Client: The target is the DUF1439 domain-containing protein from Polaromonas sp., possibly one domain of it, and the binder is a 90-residue minibinder.
Target sequence: MQRRRLIKGFFGLGQSTVLLGLSGCSAVKAQPRFSVTLEQVQQVLAPRFPRRYPIAGLLDLSVQLPALQLLPAENRLRANMLVDATGAALQRKQTGTLEMDFALRYEPIDRSIRATKLRFRRLYFSGLLPAASELLNRYGQQMSEQLLKEVVLHQLRPQDTAMMDNFGMQPDSITVTETGLVFDFAAKQ
Starting design, the first parent sequence: KEEKREFIREMRKDIEKLEEQFEEEMEKMEEERKEMLEKAKKTGDKEDIKELKEFEKRIRRIRGLNEVVIKEFWKMKEEMKEEEEEEEEE

A model of the two together, with the target as the first chain:
Amino acid sequence: MQRRRLIKGFFGLGQSTVLLGLSGCSAVKAQPRFSVTLEQVQQVLAPRFPRRYPIAGLLDLSVQLPALQLLPAENRLRANMLVDATGAALQRKQTGTLEMDFALRYEPIDRSIRATKLRFRRLYFSGLLPAASELLNRYGQQMSEQLLKEVVLHQLRPQDTAMMDNFGMQPDSITVTETGLVFDFAAKQ
Amino acid sequence: KEEKREFIREMRKDIEKLEEQFEEEMEKMEEERKEMLEKAKKTGDKEDIKELKEFEKRIRRIRGLNEVVIKEFWKMKEEMKEEEEEEEEE
């Protein structure tokens, strides 16, 4: 329901902007914009969690649904996640926290919204020694800067973008604001 | 290539720093455990025995977590070293 509402609202706004552009010169050339709240973003992400990450056959990390924070000054999101570690070396499940931040980007090739420019901020488990926490944060952060790898957060279906595609429009930029995300649209190349 | 070798060298030093801190902390906690054990033997008090058991659980948790971190980072360092050596053989 939330995914369908967001997408349908988007097409309606884009059509109105195009119609206004026909009536004048510079004063009516408004680009379509689409806004979502932080709550709506979290609802879109919820079905994708928990995510499991096996570590060399010794540990399994299960990353829970992140709590997101807007960082408008940096144009980034911060994610705070509970992480469960299990494995043969651990007598019981160990729960910790992972904090990271990232920018957002739209990839038109597969219609995905991606986390990019990932930064590890902090990984905490009760019982990690200070040197262990420093090691994890230092090398995790350095690897993120070197890899430039992107994580797909959400993938739009073809029907979700059909009206935009028919009008030759696609997302151009994603801006983090004090209240949520704003998607700006531009003509396809 | 020289930057990658220096990165691997710095990682080794950081892992060794963790190992040193780990050994120091484990030794310190074992000394404290022995003191708590002797107290629990002398008193027989249920609260002293409970404190000892909770401390022993804490020792095992800390040992397990930090040993895994140490092992995983040594493994990562060795994999990076092997990749660097393969690139040189070409």

Consultant: Structures and outcomes alike are computed, not measured: each shift in binding is a structure prediction model's judgement of that variant's interface.

Client: Predict the outcome of F7L/E72K on complex formation with the target.

Consultant: Predicted to leave complex formation essentially unaffected, so the parent sequence stays. In the binder's first helix, Phe7 lies against the target's Tyr139 and Gln142; Leu7 keeps only Tyr139. In the second helix, Glu72 rests on the target's Ile55, while Lys72 leans on Met143 instead. Both new side chains still find a partner, which may be why little changes.

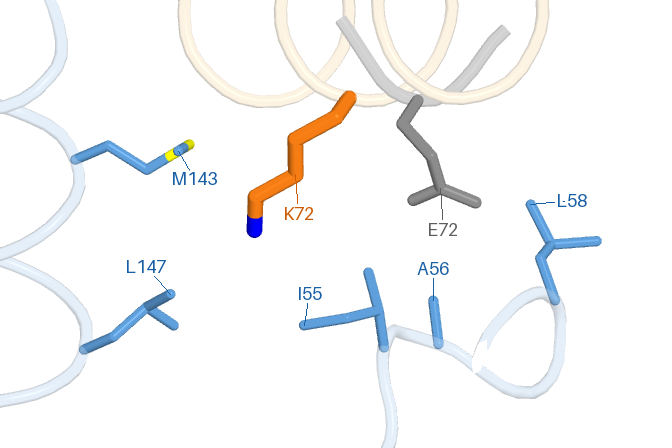
Close-up of E72K, with the old side chain gray, the new one orange and the target's Ile55, Ala56, Leu58, Met143 and Leu147 blue. Here and below, any dashes link polar atoms that lie close in one sampled model; the description keeps to bonds found in a majority of the models.

Client: Does L18A/Q21N leave binding intact?

Consultant: Yes, the prediction is about level with the parent sequence, which is kept. Binder Leu18, in the first helix, covers the target's Leu129, Ala131 and Ala132; the smaller Ala18 touches Ala131 and Leu135. Gln21 packs against Leu129 and its side chain hydrogen-bonds to the backbone of Ala131. Asn21 loses that bond but still touches Ala131. Binder Ile62 and Val69 pick up contacts with the target's Leu129 and Leu128, which may offset the losses.

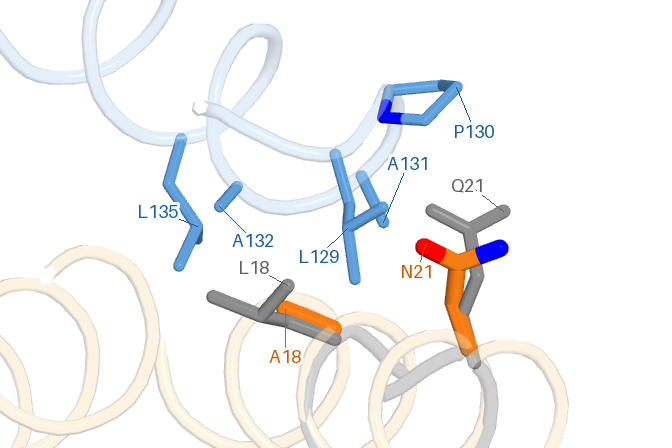
Close-up of L18A and Q21N, with the target's Leu129, Pro130, Ala131, Ala132 and Leu135.

Client: Real talk, is F7D/R61F bad news for binding?

Consultant: No, it's neutral news: predicted binding holds about level, and neither change is carried forward. Asp7 has no lasting contact with the target, so what Phe7 had on Tyr139 and Gln142 is gone. In the second helix, Arg61 packs on the target's Gln94 with its positive charge close to that of Arg92. Phe61 keeps Gln94, adds Leu90 and removes the like charge. A gain at 61 may be hiding a loss at 7, but the pair can't separate them.

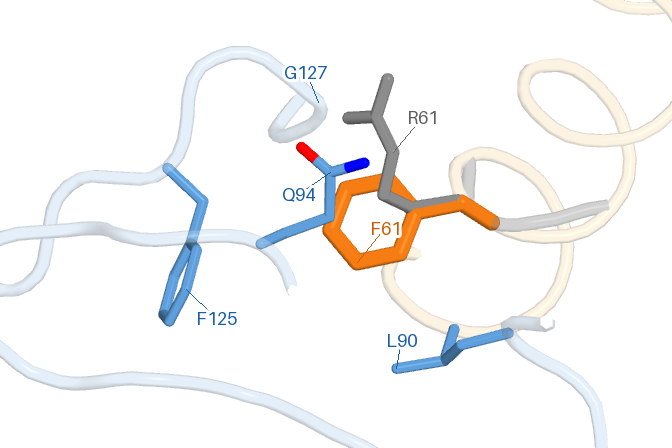
Close-up of R61F, the old binder laid onto the new pose, with the target's Leu90, Gln94, Phe125 and Gly127.

Client: Classify the effect of M11Y/I15R on interface affinity: enhancing, neutral or detrimental?

Consultant: Detrimental, and by a large margin in the prediction, so the parent sequence stays. Met11 packs on the target's Tyr139 and also bonds to it through its own backbone; Ile15, one turn further along the first helix, packs on Leu135. With Tyr11 and Arg15 in place, the model can't settle on a reliable arrangement, so there are no new contacts to interpret. A likely reason is that a bulkier ring and a positive charge replace compact, greasy side chains, though the two effects can't be told apart.

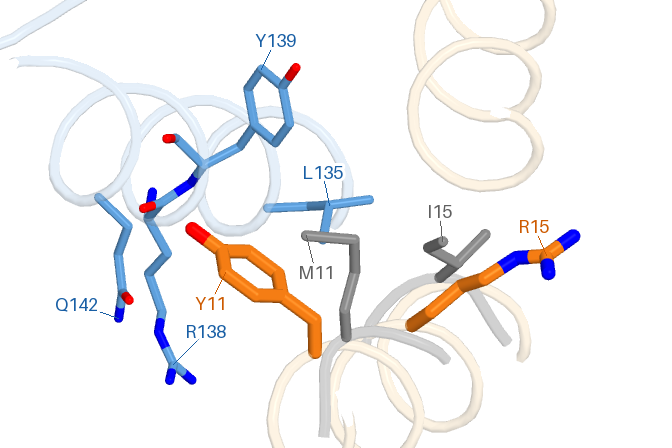
Close-up of M11Y and I15R, with the target's Leu135, Arg138, Tyr139 and Gln142.

Client: What's the binding verdict on V68L/V69A?

Consultant: Unfavorable: weaker predicted binding, and the parent sequence is kept. Both positions are in the second helix. Leu68 still packs on the target's Leu59, as Val68 does. Val69 lightly touches Leu128, Ala132 and Leu135, whereas the smaller Ala69 reaches only Leu128. Nearby, binder Leu65 loses the target's Leu90 and Phe73 loses Tyr139. The lost bulk at 69 may contribute, but the changes came together and neither can be blamed alone.

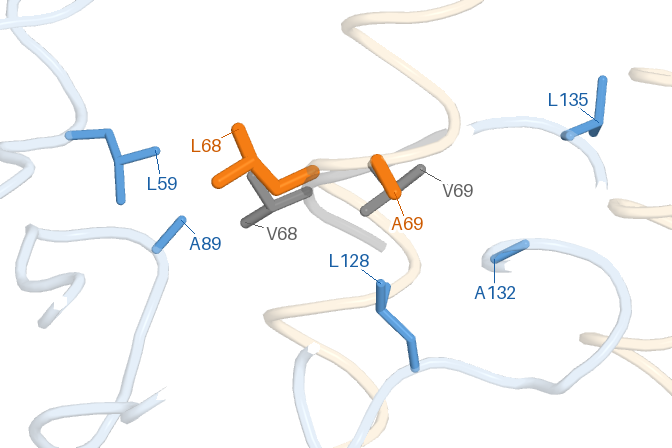
Close-up of V68L and V69A, with the target's Leu59, Ala89, Leu128, Ala132 and Leu135.

Client: Predict the outcome of F7L/I62M on complex formation.

Consultant: Complex formation is predicted to stay about as it was, and the parent sequence remains. Leu7 again keeps the target's Tyr139 and gives up Gln142. In the second helix, Ile62 only grazes the target's Gly127, while the longer Met62 packs on both Gly127 and Leu129. More contact at 62 brings no clear predicted gain, and the contacts don't say why.

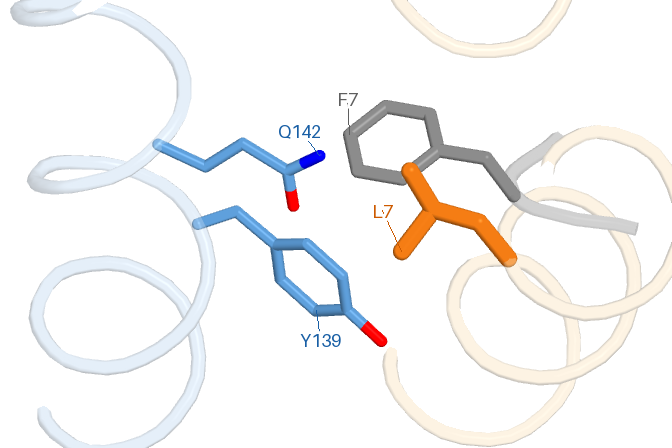
Close-up of F7L, with the target's Tyr139 and Gln142.

Client: Does M11L/G64V leave binding intact?

Consultant: Yes, and it is predicted to improve it, so both changes go into a new parent sequence. Leu11 keeps everything Met11 had with the target's Tyr139, the packing and the backbone hydrogen bond. Gly64, in the second helix, has no side chain and just brushes Ala89 and Leu90; Val64 packs on Leu59, Ala89 and Leu90. Filling that greasy spot is the likelier source of the gain, though M11L was never tried alone.

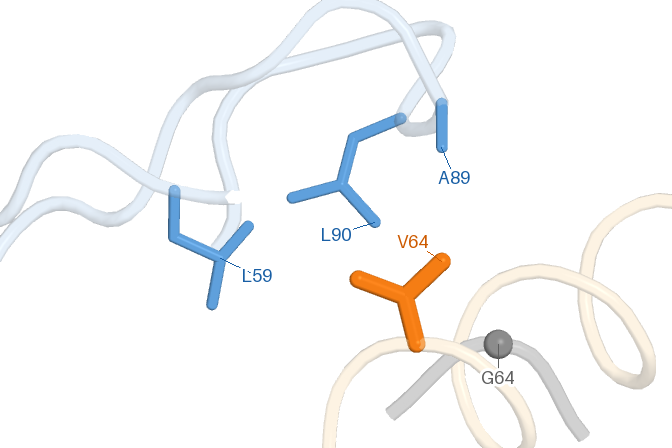
Close-up of G64V, with the target's Leu59, Ala89 and Leu90.

Client: On that new parent, real talk, is L18A/E72D bad news for binding?

Consultant: Yes, predicted binding suffers, and the parent sequence stays. Leu18 now packs on the target's Leu129, Ala131, Ala132 and Leu135; Ala18 keeps only Leu135. Glu72 now hydrogen-bonds through its side chain to the backbone of Ala56, and the shorter Asp72 loses that bond. The salt bridge between binder Lys17 and target Glu134 disappears too. Less reach at both positions is a reasonable explanation, but L18A looked neutral earlier with a different partner, so the blame stays shared.

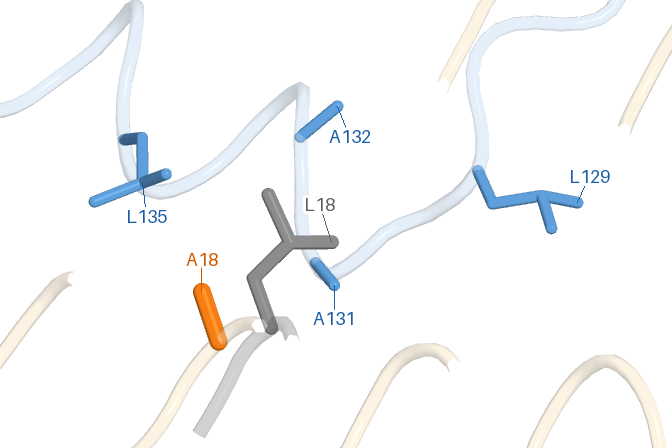
Close-up of L18A, with the target's Leu129, Ala131, Ala132 and Leu135.

Client: Classify the effect of F73Y/M80Q on interface affinity.

Consultant: Detrimental, with a large predicted loss; neither change is kept. Phe73, in the second helix, sits among the target's Leu135, Leu136, Tyr139 and Met143, and Met80 packs on Gln142 further along. Tyr73 and Gln80 hold no lasting contact with the target. Tyrosine is phenylalanine plus a polar hydroxyl, which probably fits poorly in such greasy surroundings, though M80Q may share in the loss.

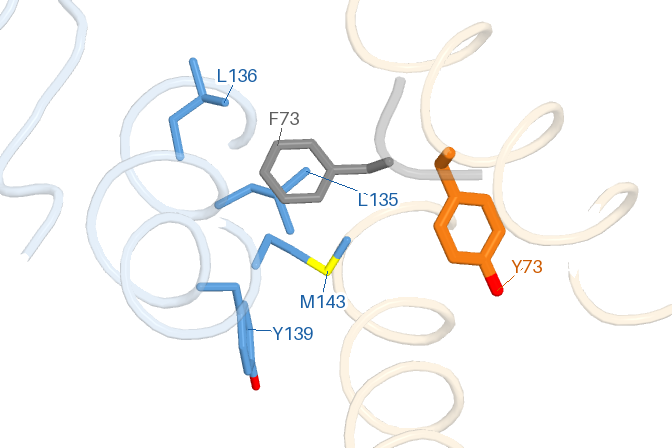
Close-up of F73Y, with the target's Leu135, Leu136, Tyr139 and Met143.

Client: What's the binding verdict on F22E/K57A?

Consultant: Favorable: stronger predicted binding, and both changes join the parent sequence. In the first helix, Glu22 still packs on the target's Leu129, as Phe22 does. At the start of the second helix, Lys57 rests on Gln91 with its positive charge near that of the target's Arg92. Ala57 barely meets Gln91 but removes the like charge. Relief from that repulsion may explain the gain, although the pair doesn't show how much F22E adds.

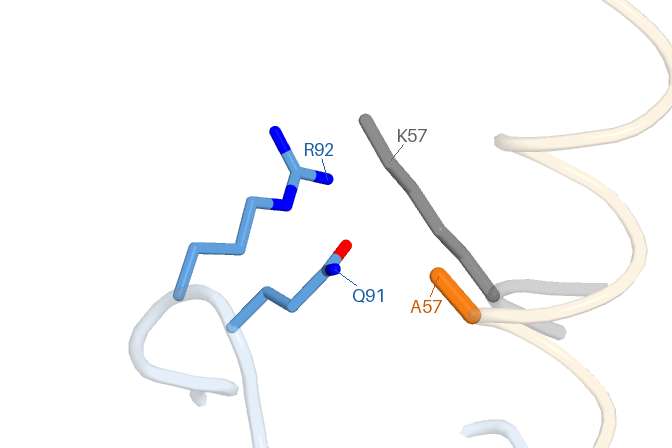
Close-up of K57A, with the target's Gln91 and Arg92.

Client: On the updated parent, predict the outcome of L65F/E72D on complex formation.

Consultant: Complex formation is predicted to be disfavoured, so the parent sequence is unchanged. Leu65 packs on the target's Phe125 and Gly127; the larger Phe65 also reaches Ala85, Leu90, Gln94 and Leu128. Asp72 touches more residues than Glu72 but loses the hydrogen bond to the backbone of Ala56. Elsewhere, Lys17 loses its salt bridge with the target's Glu134. The bulk of Phe65 may force neighbours to shift, so more contact isn't automatically better.

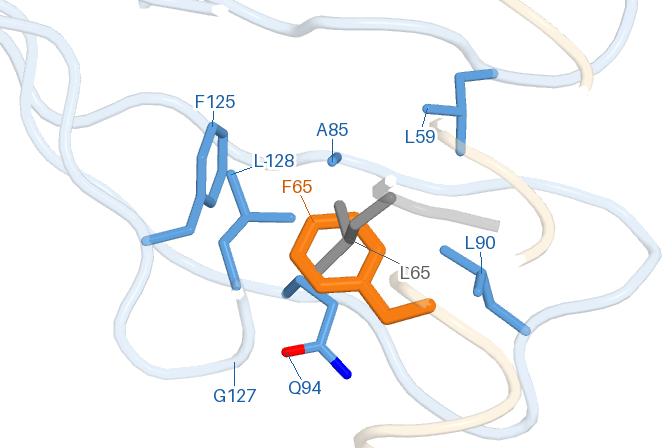
Close-up of L65F, with the target's Leu59, Ala85, Leu90, Gln94, Phe125, Gly127 and Leu128.

Client: Does E25N/M76E leave binding intact?

Consultant: No, it is predicted to impair binding, and the parent sequence stays. Asn25 still packs on the target's Leu129, as Glu25 does. Met76, in the second helix, lies across Gln142, Met143 and Gln146, and Glu76 keeps only Met143. A charged side chain is probably a poor substitute for a greasy one beside Met143, but E25N can't be fully cleared.

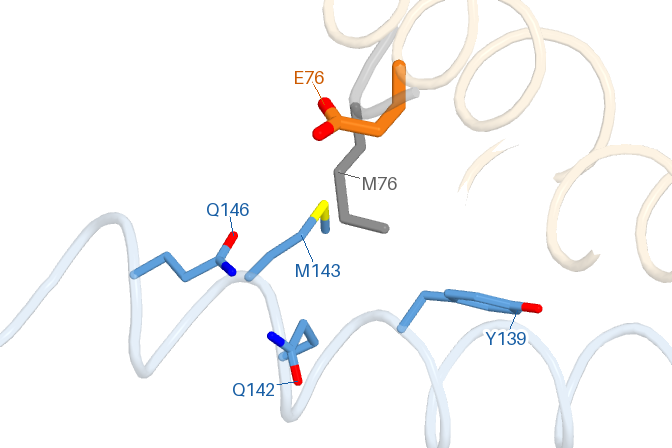
Close-up of M76E, with the target's Tyr139, Gln142, Met143 and Gln146.

Client: Real talk, is L18F/E72K bad news for binding?

Consultant: Yes, predicted binding drops sharply, and neither change is kept. Phe18 touches the same four target residues as Leu18: Leu129, Ala131, Ala132 and Leu135. Lys72 stays on Ile55 but loses the hydrogen bond to the backbone of Ala56, and the salt bridge from binder Lys17 to target Glu134 goes as well. E72K looked neutral in the starting design, where Glu72 made no such bond. These contacts don't fully explain so large a fall.

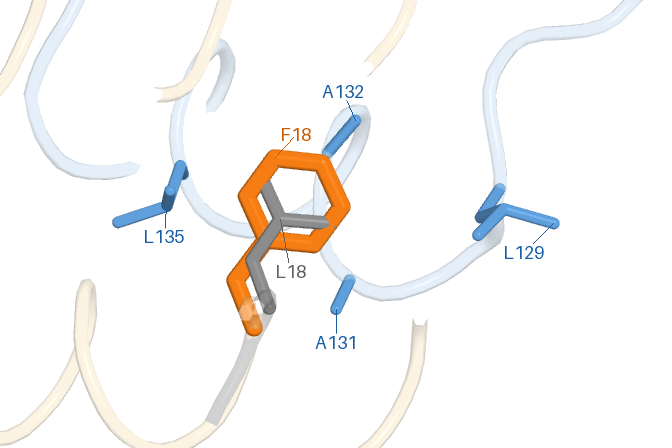
Close-up of L18F, with the target's Leu129, Ala131, Ala132 and Leu135.

Client: Classify the effect of Q21E/E25K on interface affinity.

Consultant: Neutral, as predicted, so the parent sequence stands. Glu21 keeps the side-chain hydrogen bond to the backbone of the target's Ala131 and still packs on that residue, though it leaves Leu129 and Pro130. Lys25 packs on Leu129 just as Glu25 does. The contacts that remain may be enough to make the swapped charges matter little here.

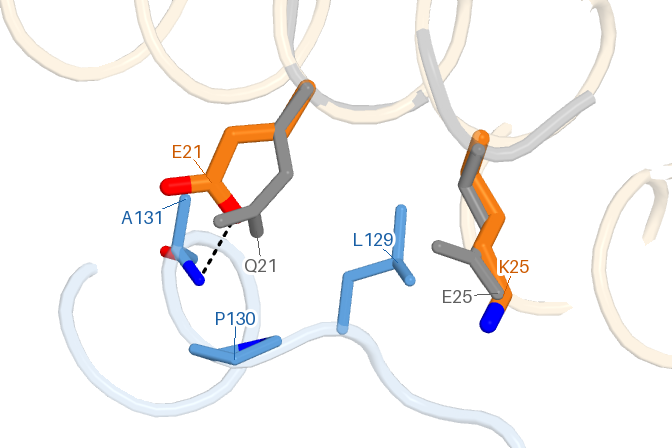
Close-up of Q21E and E25K, with the target's Leu129, Pro130 and Ala131.

Client: What's the binding verdict on E10Q/M76L?

Consultant: Indifferent: no real change is predicted, and the parent sequence is kept. Position 10 bonds to the target's Tyr139 through its backbone, so Gln10 keeps what Glu10 has. Leu76 covers the same Gln142, Met143 and Gln146 as Met76. One greasy side chain replacing another of similar size probably accounts for the calm at 76.

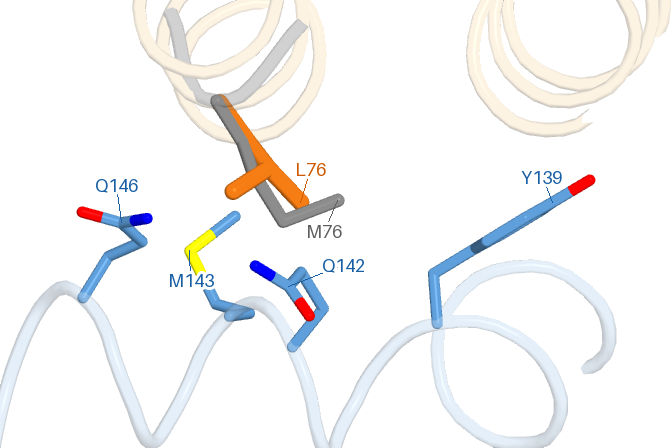
Close-up of M76L, with the target's Tyr139, Gln142, Met143 and Gln146.

Client: Which sequence ends up as the overall best?

Consultant: The parent carrying M11L, G64V, F22E and K57A, predicted to bind far better than the starting design.
Final design: KEEKREFIRELRKDIEKLEEQEEEEMEKMEEERKEMLEKAKKTGDKEDIKELKEFEARIRRIRVLNEVVIKEFWKMKEEMKEEEEEEEEE

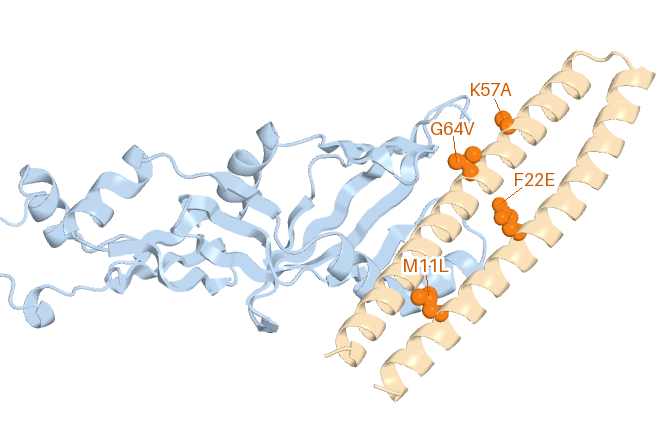
The whole final complex, target pale blue and binder pale orange, with the side chains that differ from the start as orange spheres.

Client: So what does this target want from a binder?

Consultant: The predictions favor two helices that present compact, greasy side chains to the target's own greasy patches. In the first helix, Leu11, Ile15 and Leu18 face Tyr139, Leu135 and the stretch from Leu129 to Ala132. Tyrosine at 11 together with arginine at 15 fares very badly, and so does phenylalanine at 18 alongside E72K. Alanine at 18 gives mixed results.

In the second helix, Val64, Leu65, Val68, Val69, Phe73 and Met76 carry the contact. Position 64 appears to reward a modest side chain over none, and 76 accepts leucine as readily as methionine. Avoid polar or charged replacements at 73 and 76, and extra bulk at 65, with the caution that each was tested alongside another change.

Glu72 is worth keeping in the final design, where its side chain bonds to the backbone of Ala56; every replacement tried once that bond had formed coincides with a predicted loss. Near the target's Arg92, avoid adding positive charge. Positions 7, 10 and 21 look tolerant, which makes them reasonable places to vary the sequence for other reasons.